Scientist: The target is a bacterial histidine kinase, with this sequence: MLKQTMPCVLVIDDEAILCKRLKTALEKMGCNVETFVDGSEALKRIEERCFDIVVIDLKIGKVDGMQILETIKQKKPNTEVIIITGFATAGVAKEALKKGASEFISKPFWLKDLYNAISRLTKKTQKRELLVT

The starting minibinder is: NEEEEEEYTEEELKGLSPGLKRLYRVLRRKGVSRSQARNFIDIAKELPAKERKAFLKIATRALKRAKSKHEAVRIAMAFFNAALRIVVAAQ

Modelled complex:
Amino acid sequence: MLKQTMPCVLVIDDEAILCKRLKTALEKMGCNVETFVDGSEALKRIEERCFDIVVIDLKIGKVDGMQILETIKQKKPNTEVIIITGFATAGVAKEALKKGASEFISKPFWLKDLYNAISRLTKKTQKRELLVT
Amino acid sequence: NEEEEEEYTEEELKGLSPGLKRLYRVLRRKGVSRSQARNFIDIAKELPAKERKAFLKIATRALKRAKSKHEAVRIAMAFFNAALRIVVAAQ
């Protein structure tokens, strides 16, 4: 019953410890979570199934997080993308938002802020329906 | 694939408006690095004039009240993200 509305979340960050901690915490908060430390493998997985939310680090190994963002928005436009990063100039951060990122969160960040962003983005349709009645 | 960190020159700092210069100094006093303070001020400069004026007042006040360097850094990042959203939405 609780799992019927679980957001399906993909986390892409080259810091394996962060991925593990985010997976554990977000699953306790009611998300279904997959994690990848490799951007190329994450892109392959995105082709295999739909996710409600993708959380990506802009700088992940060989595959630039900006390129992943563009690919997701071109192929899966209904998927919401949250960008996290440890170092962002204003220019880089603006580019991500213009390319269709749904939310931008700078490191360091509170886990609650990430969860609240996920919750807002997955509830958006439900709230709109209530207001229209 | 890191970008080179850039800092304001002395001449660039002198050219900032009084409100921006004040905010830069508060950021530096609270432990925000020179390059991150520059990134913060650069995004604040792009705010529409009305939003920039309110932002400068509110952010400076909030940063002055921070009780630790870690709290100040977290507050600064929250205001950076808020400014970023306003700047992008205003395009």
């Amino acid at each position: 019953m609780l799992k019927q509305t679980m957001p399906c979340v993909l986390v892409i960050d080259d810091e394996a410890i962060l991925c593990k901690r985010l997976k554990t915490a977000l699953e306790k908060m009611g998300c279904n979570v997959e994690t990848f430390v490799d951007g190329s493998e994450a892109l392959k997985r995105i082709e295999e199934r739909c996710f409600d939310i993708v959380v990506i680090d802009l700088k992940i190994g060989k595959v630039d997080g900006m390129q992943i963002l563009e690919t997701i928005k071109q192929k899966k436009p209904n998927t919401e993308v949250i960008i996290i990063t440890g170092f962002a100039t204003a220019g880089v951060a603006k580019e991500a938002l213009k390319k269709g990122a749904s939310e931008f969160i700078s490191k360091p960040f509170w886990l609650k802020d990430l969860y609240n962003a996920i919750s807002r983005l997955t509830k958006k349709t439900q709230k709109r329906e209530l207001l229209v009645t | 694939n890191e970008e080179e960190e850039e800092e304001y020159t002395e001449e660039e700092l002198k050219g900032l408006s009084p409100g921006l210069k004040r905010l830069y100094r508060v950021l530096r006093r609270k432990g925000v690095s020179r390059s991150q303070a520059r990134n913060f001020i650069d995004i604040a400069k792009e705010l529409p004039a009305k939003e920039r004026k309110a932002f400068l007042k509110i952010a400076t006040r909030a940063l002055k009240r921070a009780k630790s360097k870690h709290e100040a850094v977290r507050i600064a990042m929250a205001f950076f993200n808020a400014a970023l959203r306003i700047v992008v939405a205003a395009q």

All structures and binding outcomes here are computed predictions, not assay measurements.

The first design is N1S/V73H. Binder loop residue N1 grazes target K59, while V73, in helix 5, has no lasting target contact. Would these mutations leave the binder binding any differently?

Colleague: No, essentially no differently, by prediction. S1 has no steady partner, and H73 only brushes target S106, P108 and W110, probably too lightly to matter. The starting binder remains the parent sequence.

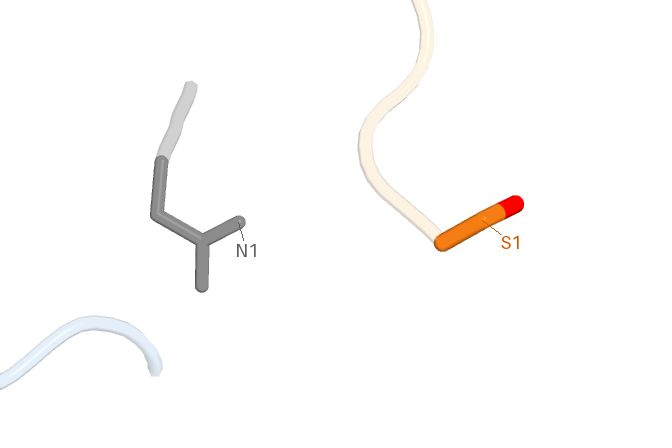
N1S is shown with the old binder overlaid on the new pose, the old side chain gray and the new orange; target residues, blue in other close-ups, are too distant to appear. In every panel, a dashed line is a polar contact in that particular model; the text follows the consensus of the predictions, so the two can differ.

Scientist: Next is N81H/Q91N. N81 in helix 5 rests against target F104, and the binder's terminal Q91 hydrogen-bonds to target K98. Does this variant hold on more tightly?

Colleague: Seemingly not; its predicted grip loosens. No reliable bound structure emerges. A rigid histidine ring may fit poorly, or the shorter N91 may fall short of target K98, but the effects cannot be separated.

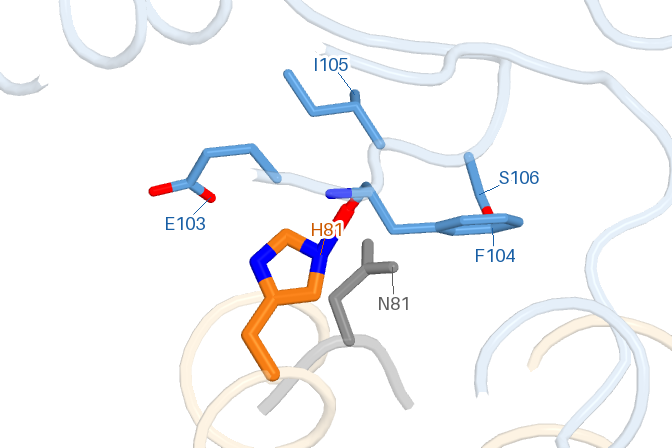
N81H is shown with target E103, F104, I105 and S106.

Scientist: N1Y puts an aromatic ring where the binder lightly touches target K59. What consequence does that have for binding?

Colleague: Binding is predicted to weaken, and the binder's placement becomes uncertain. So marginal a contact does not explain the loss.

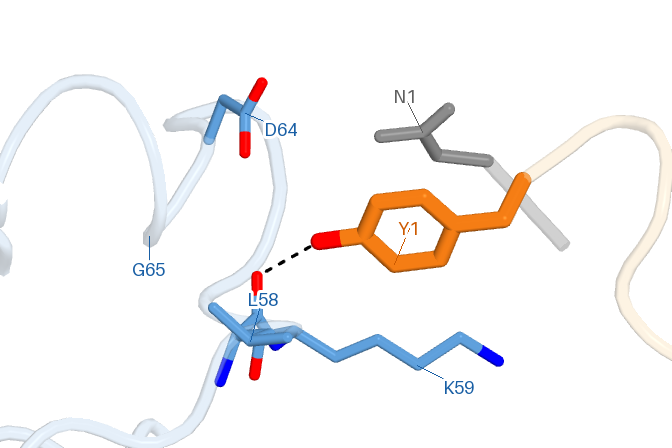
N1Y is shown with target L58, K59, D64 and G65.

Scientist: In helix 5, F80 grazes target A88, and V88 sits against target K94 and L97. True or false: F80M/V88A would outperform the parent sequence.

Colleague: False, it is expected to underperform, with no dependable pose. Alanine may be too small to cover target L97 and the hydrocarbon stem of K94, though F80M could also contribute.

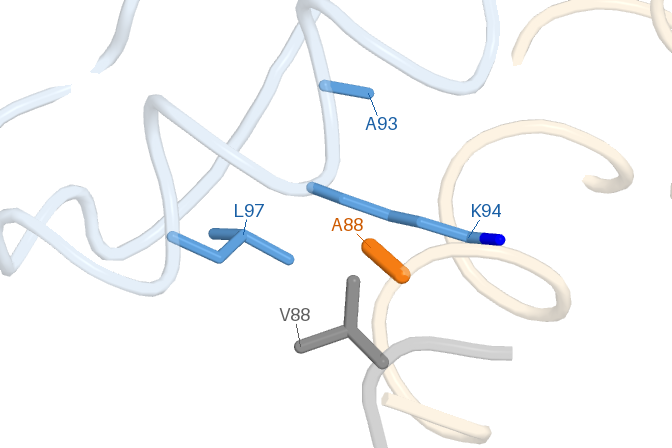
V88A is shown with target A93, K94 and L97.

Scientist: N39, in binder helix 3, lies against target T89. Would N39F bind any differently from the parent sequence?

Colleague: Yes, more strongly, according to the prediction. F39 reaches target A88, T89, A93, F104 and S106, while binder F80 takes over from L84 against target F104. A nonpolar side chain probably suits this largely hydrophobic patch better than an amide does. N39F joins the parent sequence.

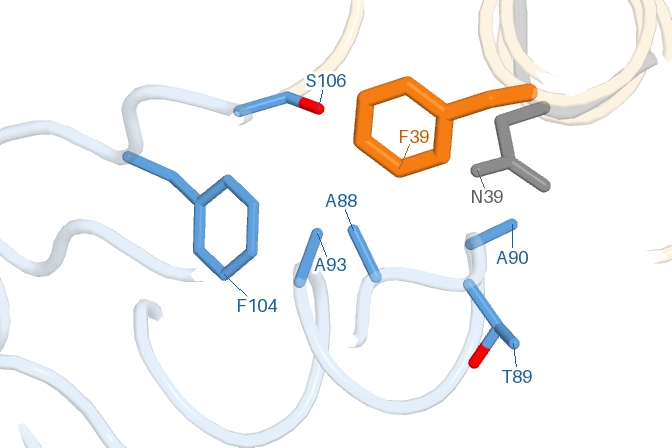
N39F is shown with target A88, T89, A93, F104 and S106, the old binder overlaid on the new pose.

Scientist: Now Q36Y/H70M/L84F. Q36 in helix 3 skims target S106, K107 and P108. In helix 5, H70 touches and hydrogen-bonds to target W110, and L84 nestles among target A93, K94 and L97. Does this variant hold on more tightly?

Colleague: Seemingly not; its modelled grip loosens greatly, leaving no trustworthy pose. Phenylalanine may crowd the space that fits L84, but the bulkier Y36 or the loss of H70's hydrogen bond could matter too.

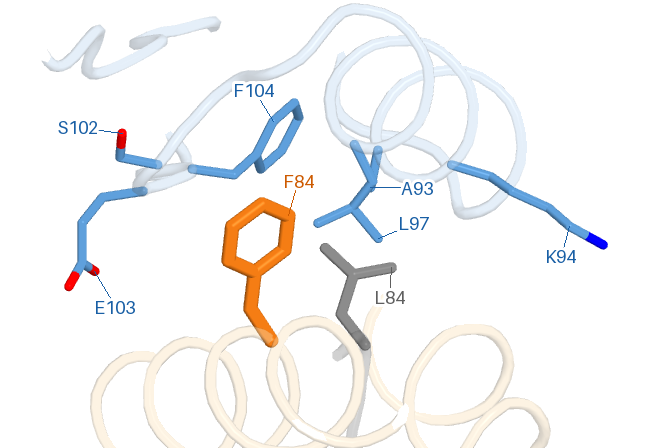
L84F is shown with target A93, K94, L97 and F104.

Scientist: H70K/R74K/M77K places lysines along helix 5. H70 contacts target W110, R74 meets target D113, and M77 covers target I105 and S106. What happens to binding?

Colleague: Computed binding becomes weaker. K70 still touches target W110 but without the hydrogen bond, and K74 hardly reaches target D113. K77 hydrogen-bonds to the target backbone at S106 and P108, while binder N81 loses its bond to the backbone of target F104. The new bonds apparently do not repay the lost contacts and the cost of drawing lysine out of water.

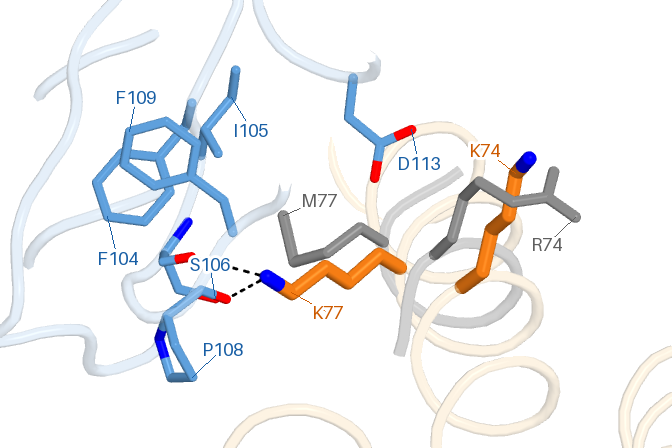
M77K and R74K are shown with target I105, S106, P108 and D113.

Scientist: Binder N81 leans on target E103 and bonds to the backbone of target F104. True or false: N81Q would outperform the parent sequence.

Colleague: False, the two are predicted to tie. Q81 keeps the backbone hydrogen bond, though not the packing against target E103, so the longer amide seems an adequate substitute. The parent sequence keeps N81.

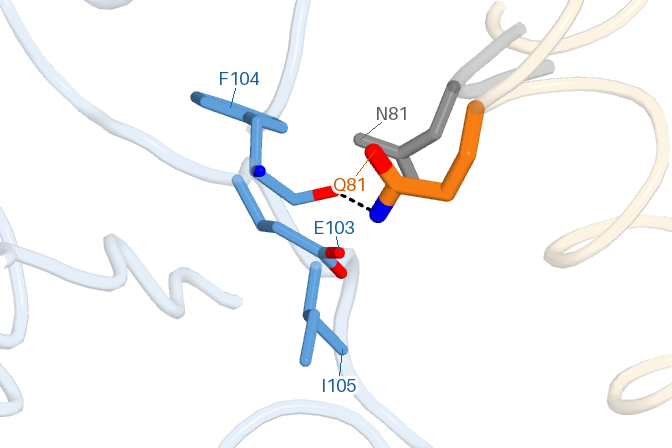
N81Q is shown with target E103, F104 and I105.

Scientist: L84E replaces the leucine lying among target A93, K94 and L97. Would that change binding?

Colleague: Yes, the design is predicted to bind far more weakly, with no reliable placement. Burying a carboxylate against nonpolar surface is probably costly, even with target K94 nearby.

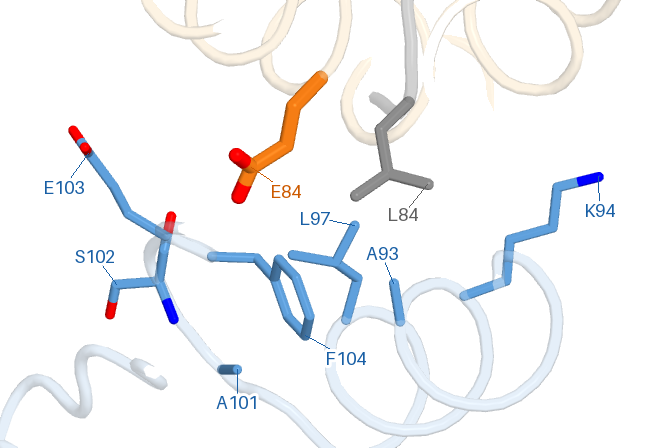
L84E is shown with target A93, K94, L97 and F104.

Scientist: Consider I43L/M77F/R85M. I43 in helix 3 touches target A90, and M77 lies on target I105 and S106. R85 in helix 5 bonds to the backbone of target S102 and forms a salt bridge with target E103. Does this variant grip more tightly?

Colleague: Seemingly not; its computed grip is much looser and its pose unresolved. Methionine cannot replace arginine's polar interactions, and the other mutations may spoil the fit, but none can be singled out.

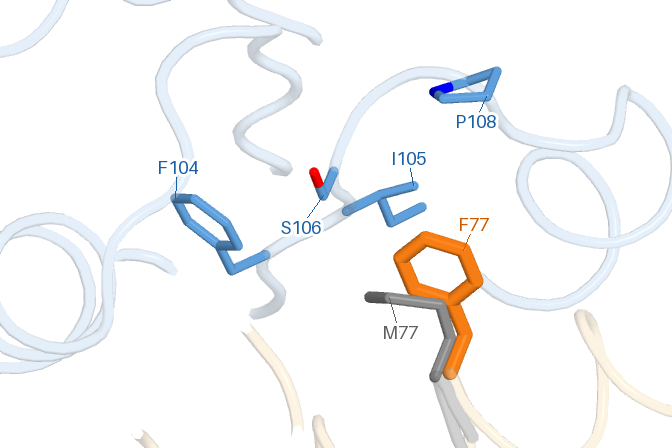
M77F is shown with target F104, I105, S106 and P108.

Scientist: N1S/V73H/N81Q combines earlier mutations. In the present parent sequence, N1 has no steady contact, V73 grazes target P108, and N81 meets target E103 and the F104 backbone. What is the consequence for binding?

Colleague: Predicted binding becomes much stronger. H73 hydrogen-bonds to the backbone of target P108 and lies against target W110. Q81 preserves the contacts of N81, S1 stays free, and binder Q36 gains a bond to the backbone of target S106, although binder F80 leaves target F104.

Histidine plausibly helps by offering both a flat ring and a hydrogen-bond donor. Yet N1S/V73H ties on the starting binder and N81Q ties alone, so the gain may depend on their combination or on binder F39. All three enter the parent sequence.

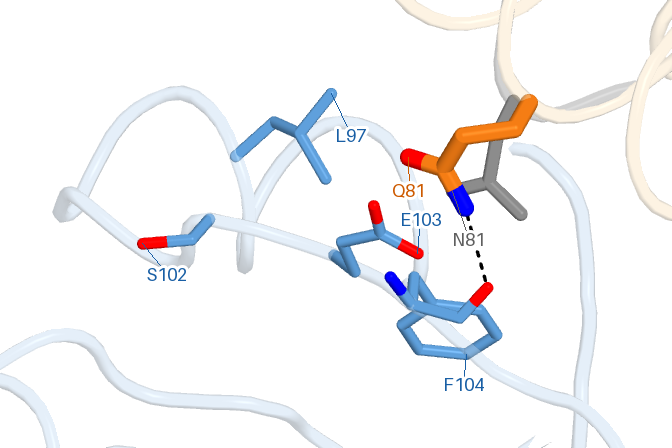
N81Q is shown with target L97, S102, E103 and F104.

Scientist: L84A shortens the side chain facing target A93, K94 and L97. True or false: it would outperform the parent sequence.

Colleague: False, it is expected to fall far behind. A84 only brushes target L97, and binder Q36 loses its bond to target S106. Binder F80 now reaches target A93 and F104, and V88 reaches target K98, but these contacts apparently cannot replace the space-filling leucine.

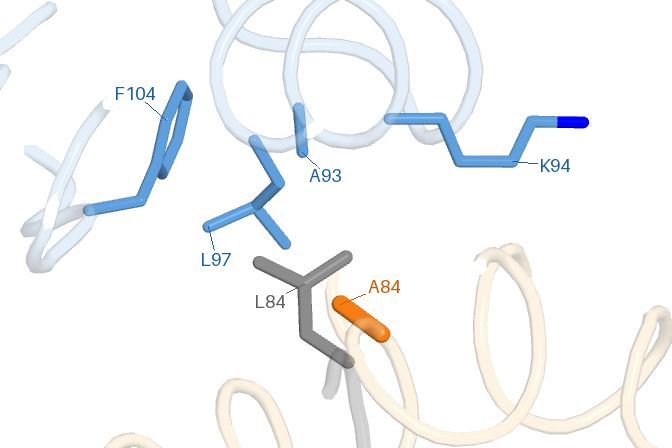
L84A is shown with target A93, K94, L97 and F104.

Scientist: Binder H73 bonds to the backbone of target P108 and rests on target W110. Would H73N bind any differently?

Colleague: Yes, more weakly, by prediction. N73 still touches target W110 but loses the hydrogen bond, while binder V88 gains contact with target K98. This single mutation suggests that histidine's reach and geometry matter here.

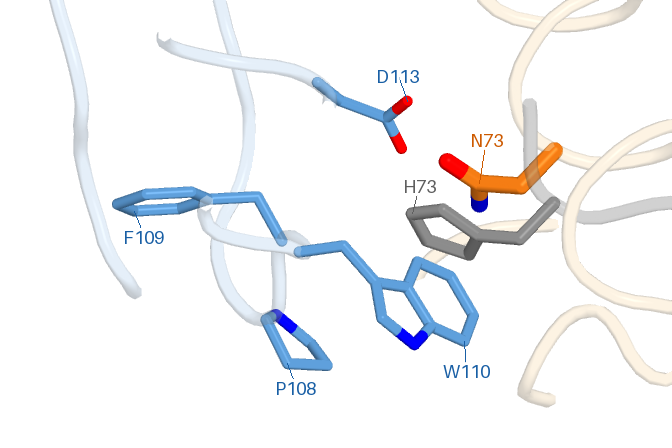
H73N is shown with target P108, F109, W110 and D113.

Scientist: Binder loop residue E3 forms a salt bridge with target K59 and touches target F87, while H70 lies against target W110. Does E3K/H70M hold on more tightly?

Colleague: Seemingly not; its modelled grip stays similar. K3 loses the salt bridge but keeps target F87, and M70 keeps target W110. Binder H73 adds contact with target F109 and a hydrogen bond to target D113, so gains may offset losses. Neither mutation is kept.

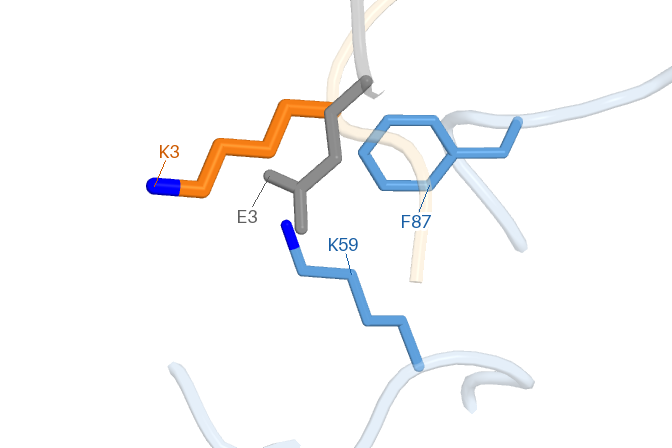
E3K is shown with target K59 and F87.

Scientist: E3W/R85Q changes that same E3, beside target K59 and F87, along with R85, which engages target E103 and the S102 backbone. What does it do to binding?

Colleague: Binding is computed to weaken. W3 scarcely touches target F87, Q85 keeps only the backbone bond, and binder R74 comes close to the like-charged target K112. Losing both salt bridges may be responsible, although the previous design tolerates losing the one at position 3.

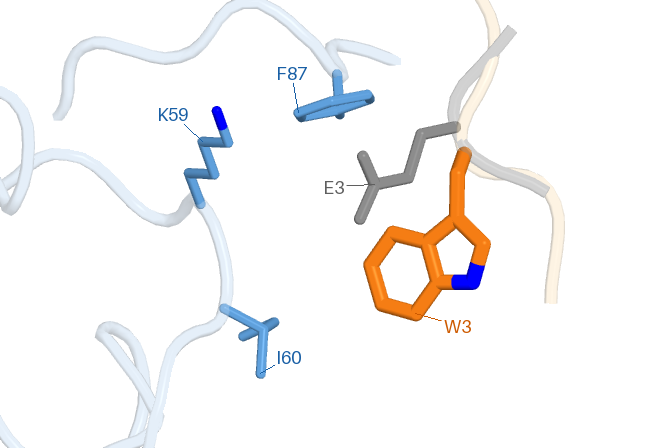
E3W is shown with target K59, I60 and F87.

Scientist: Binder I43 sits against target A90. True or false: I43E would outperform the parent sequence.

Colleague: False, it is predicted to bind much more weakly, with no convincing pose. Alanine's methyl group offers a charge no partner, so this spot probably needs a hydrophobic side chain.

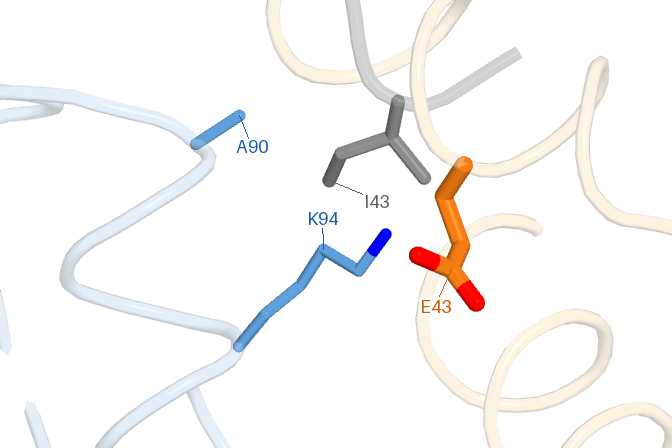
I43E is shown with target A90 and K94.

Scientist: Now F39L/R74H. F39 spans target A88, T89, A93, F104 and S106, and R74 leans on target D113. Would this design bind any differently?

Colleague: Yes, more strongly in the prediction. L39 touches just target A88 and T89, and H74 hydrogen-bonds to target D113. Binder I43, M77 and F80 gain contacts with target K94, D113 and F104, respectively. The smaller side chains may let the helices settle more closely, though neither mutation is isolated. Both join the parent sequence.

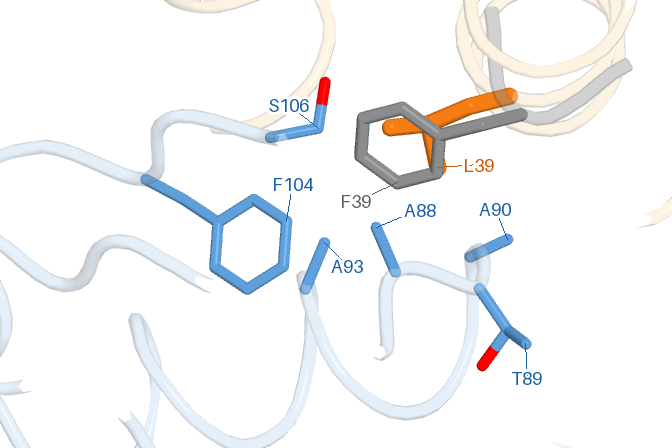
F39L is shown with target A88, T89, A93, F104 and S106.

Scientist: V88R replaces the valine resting on target K94 and L97. Does this variant hold on more tightly?

Colleague: Seemingly not; its predicted grip loosens sharply. R88 touches target L97 and bonds to the backbone of target A101, but binder L84 loses target A93 and K94. Binder R85 also loses its bond to target S102 and approaches the positive target R120. The long, charged arginine probably displaces its neighbours.

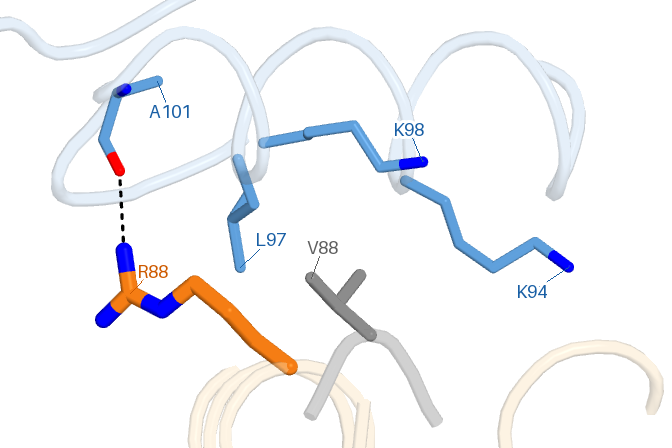
V88R is shown with target K94, L97, K98 and A101.

Scientist: Which design is best overall?

Colleague: The one carrying N1S/N39L/V73H/R74H/N81Q relative to the start. It is predicted to bind far better than the starting binder, with a confidently modelled interface.

Its sequence is: SEEEEEEYTEEELKGLSPGLKRLYRVLRRKGVSRSQARLFIDIAKELPAKERKAFLKIATRALKRAKSKHEAHHIAMAFFQAALRIVVAAQ

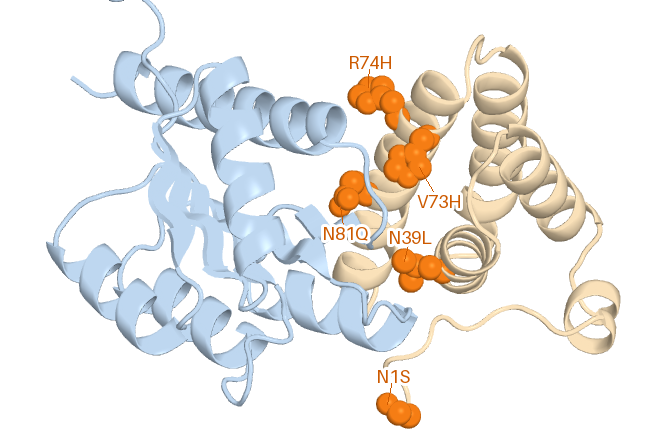
The whole final complex is shown with the target pale blue, the binder pale orange and side chains that differ from the start as orange spheres.

Scientist: What does this target want from a binder?

Colleague: The predictions favor well-fitted hydrophobic side chains on helices 3 and 5, covering the target from A88 to L97 and at F104. Binder L84 and I43 have the clearest support from single mutations, with V88 alongside them. At binder position 39, phenylalanine beats asparagine, and leucine does better still when paired with H74.

Around that core, they favor hydrogen bonds to the target's exposed backbone: binder Q36 to target S106 and P108, an amide at binder position 81 to target F104, and binder R85 to target S102. Histidine suits binder position 73, beside target W110, and the best design also sets H74 and M77 against target D113.

They disfavor charge at binder positions 43, 84 and 88, shrinking L84 to alanine, and placing lysines together at 70, 74 and 77. Designs with phenylalanine at 77 or 84 also fare badly, though other mutations accompany it. Mutations that tie deserve another look in combination, since their predicted value can depend on the surrounding sequence.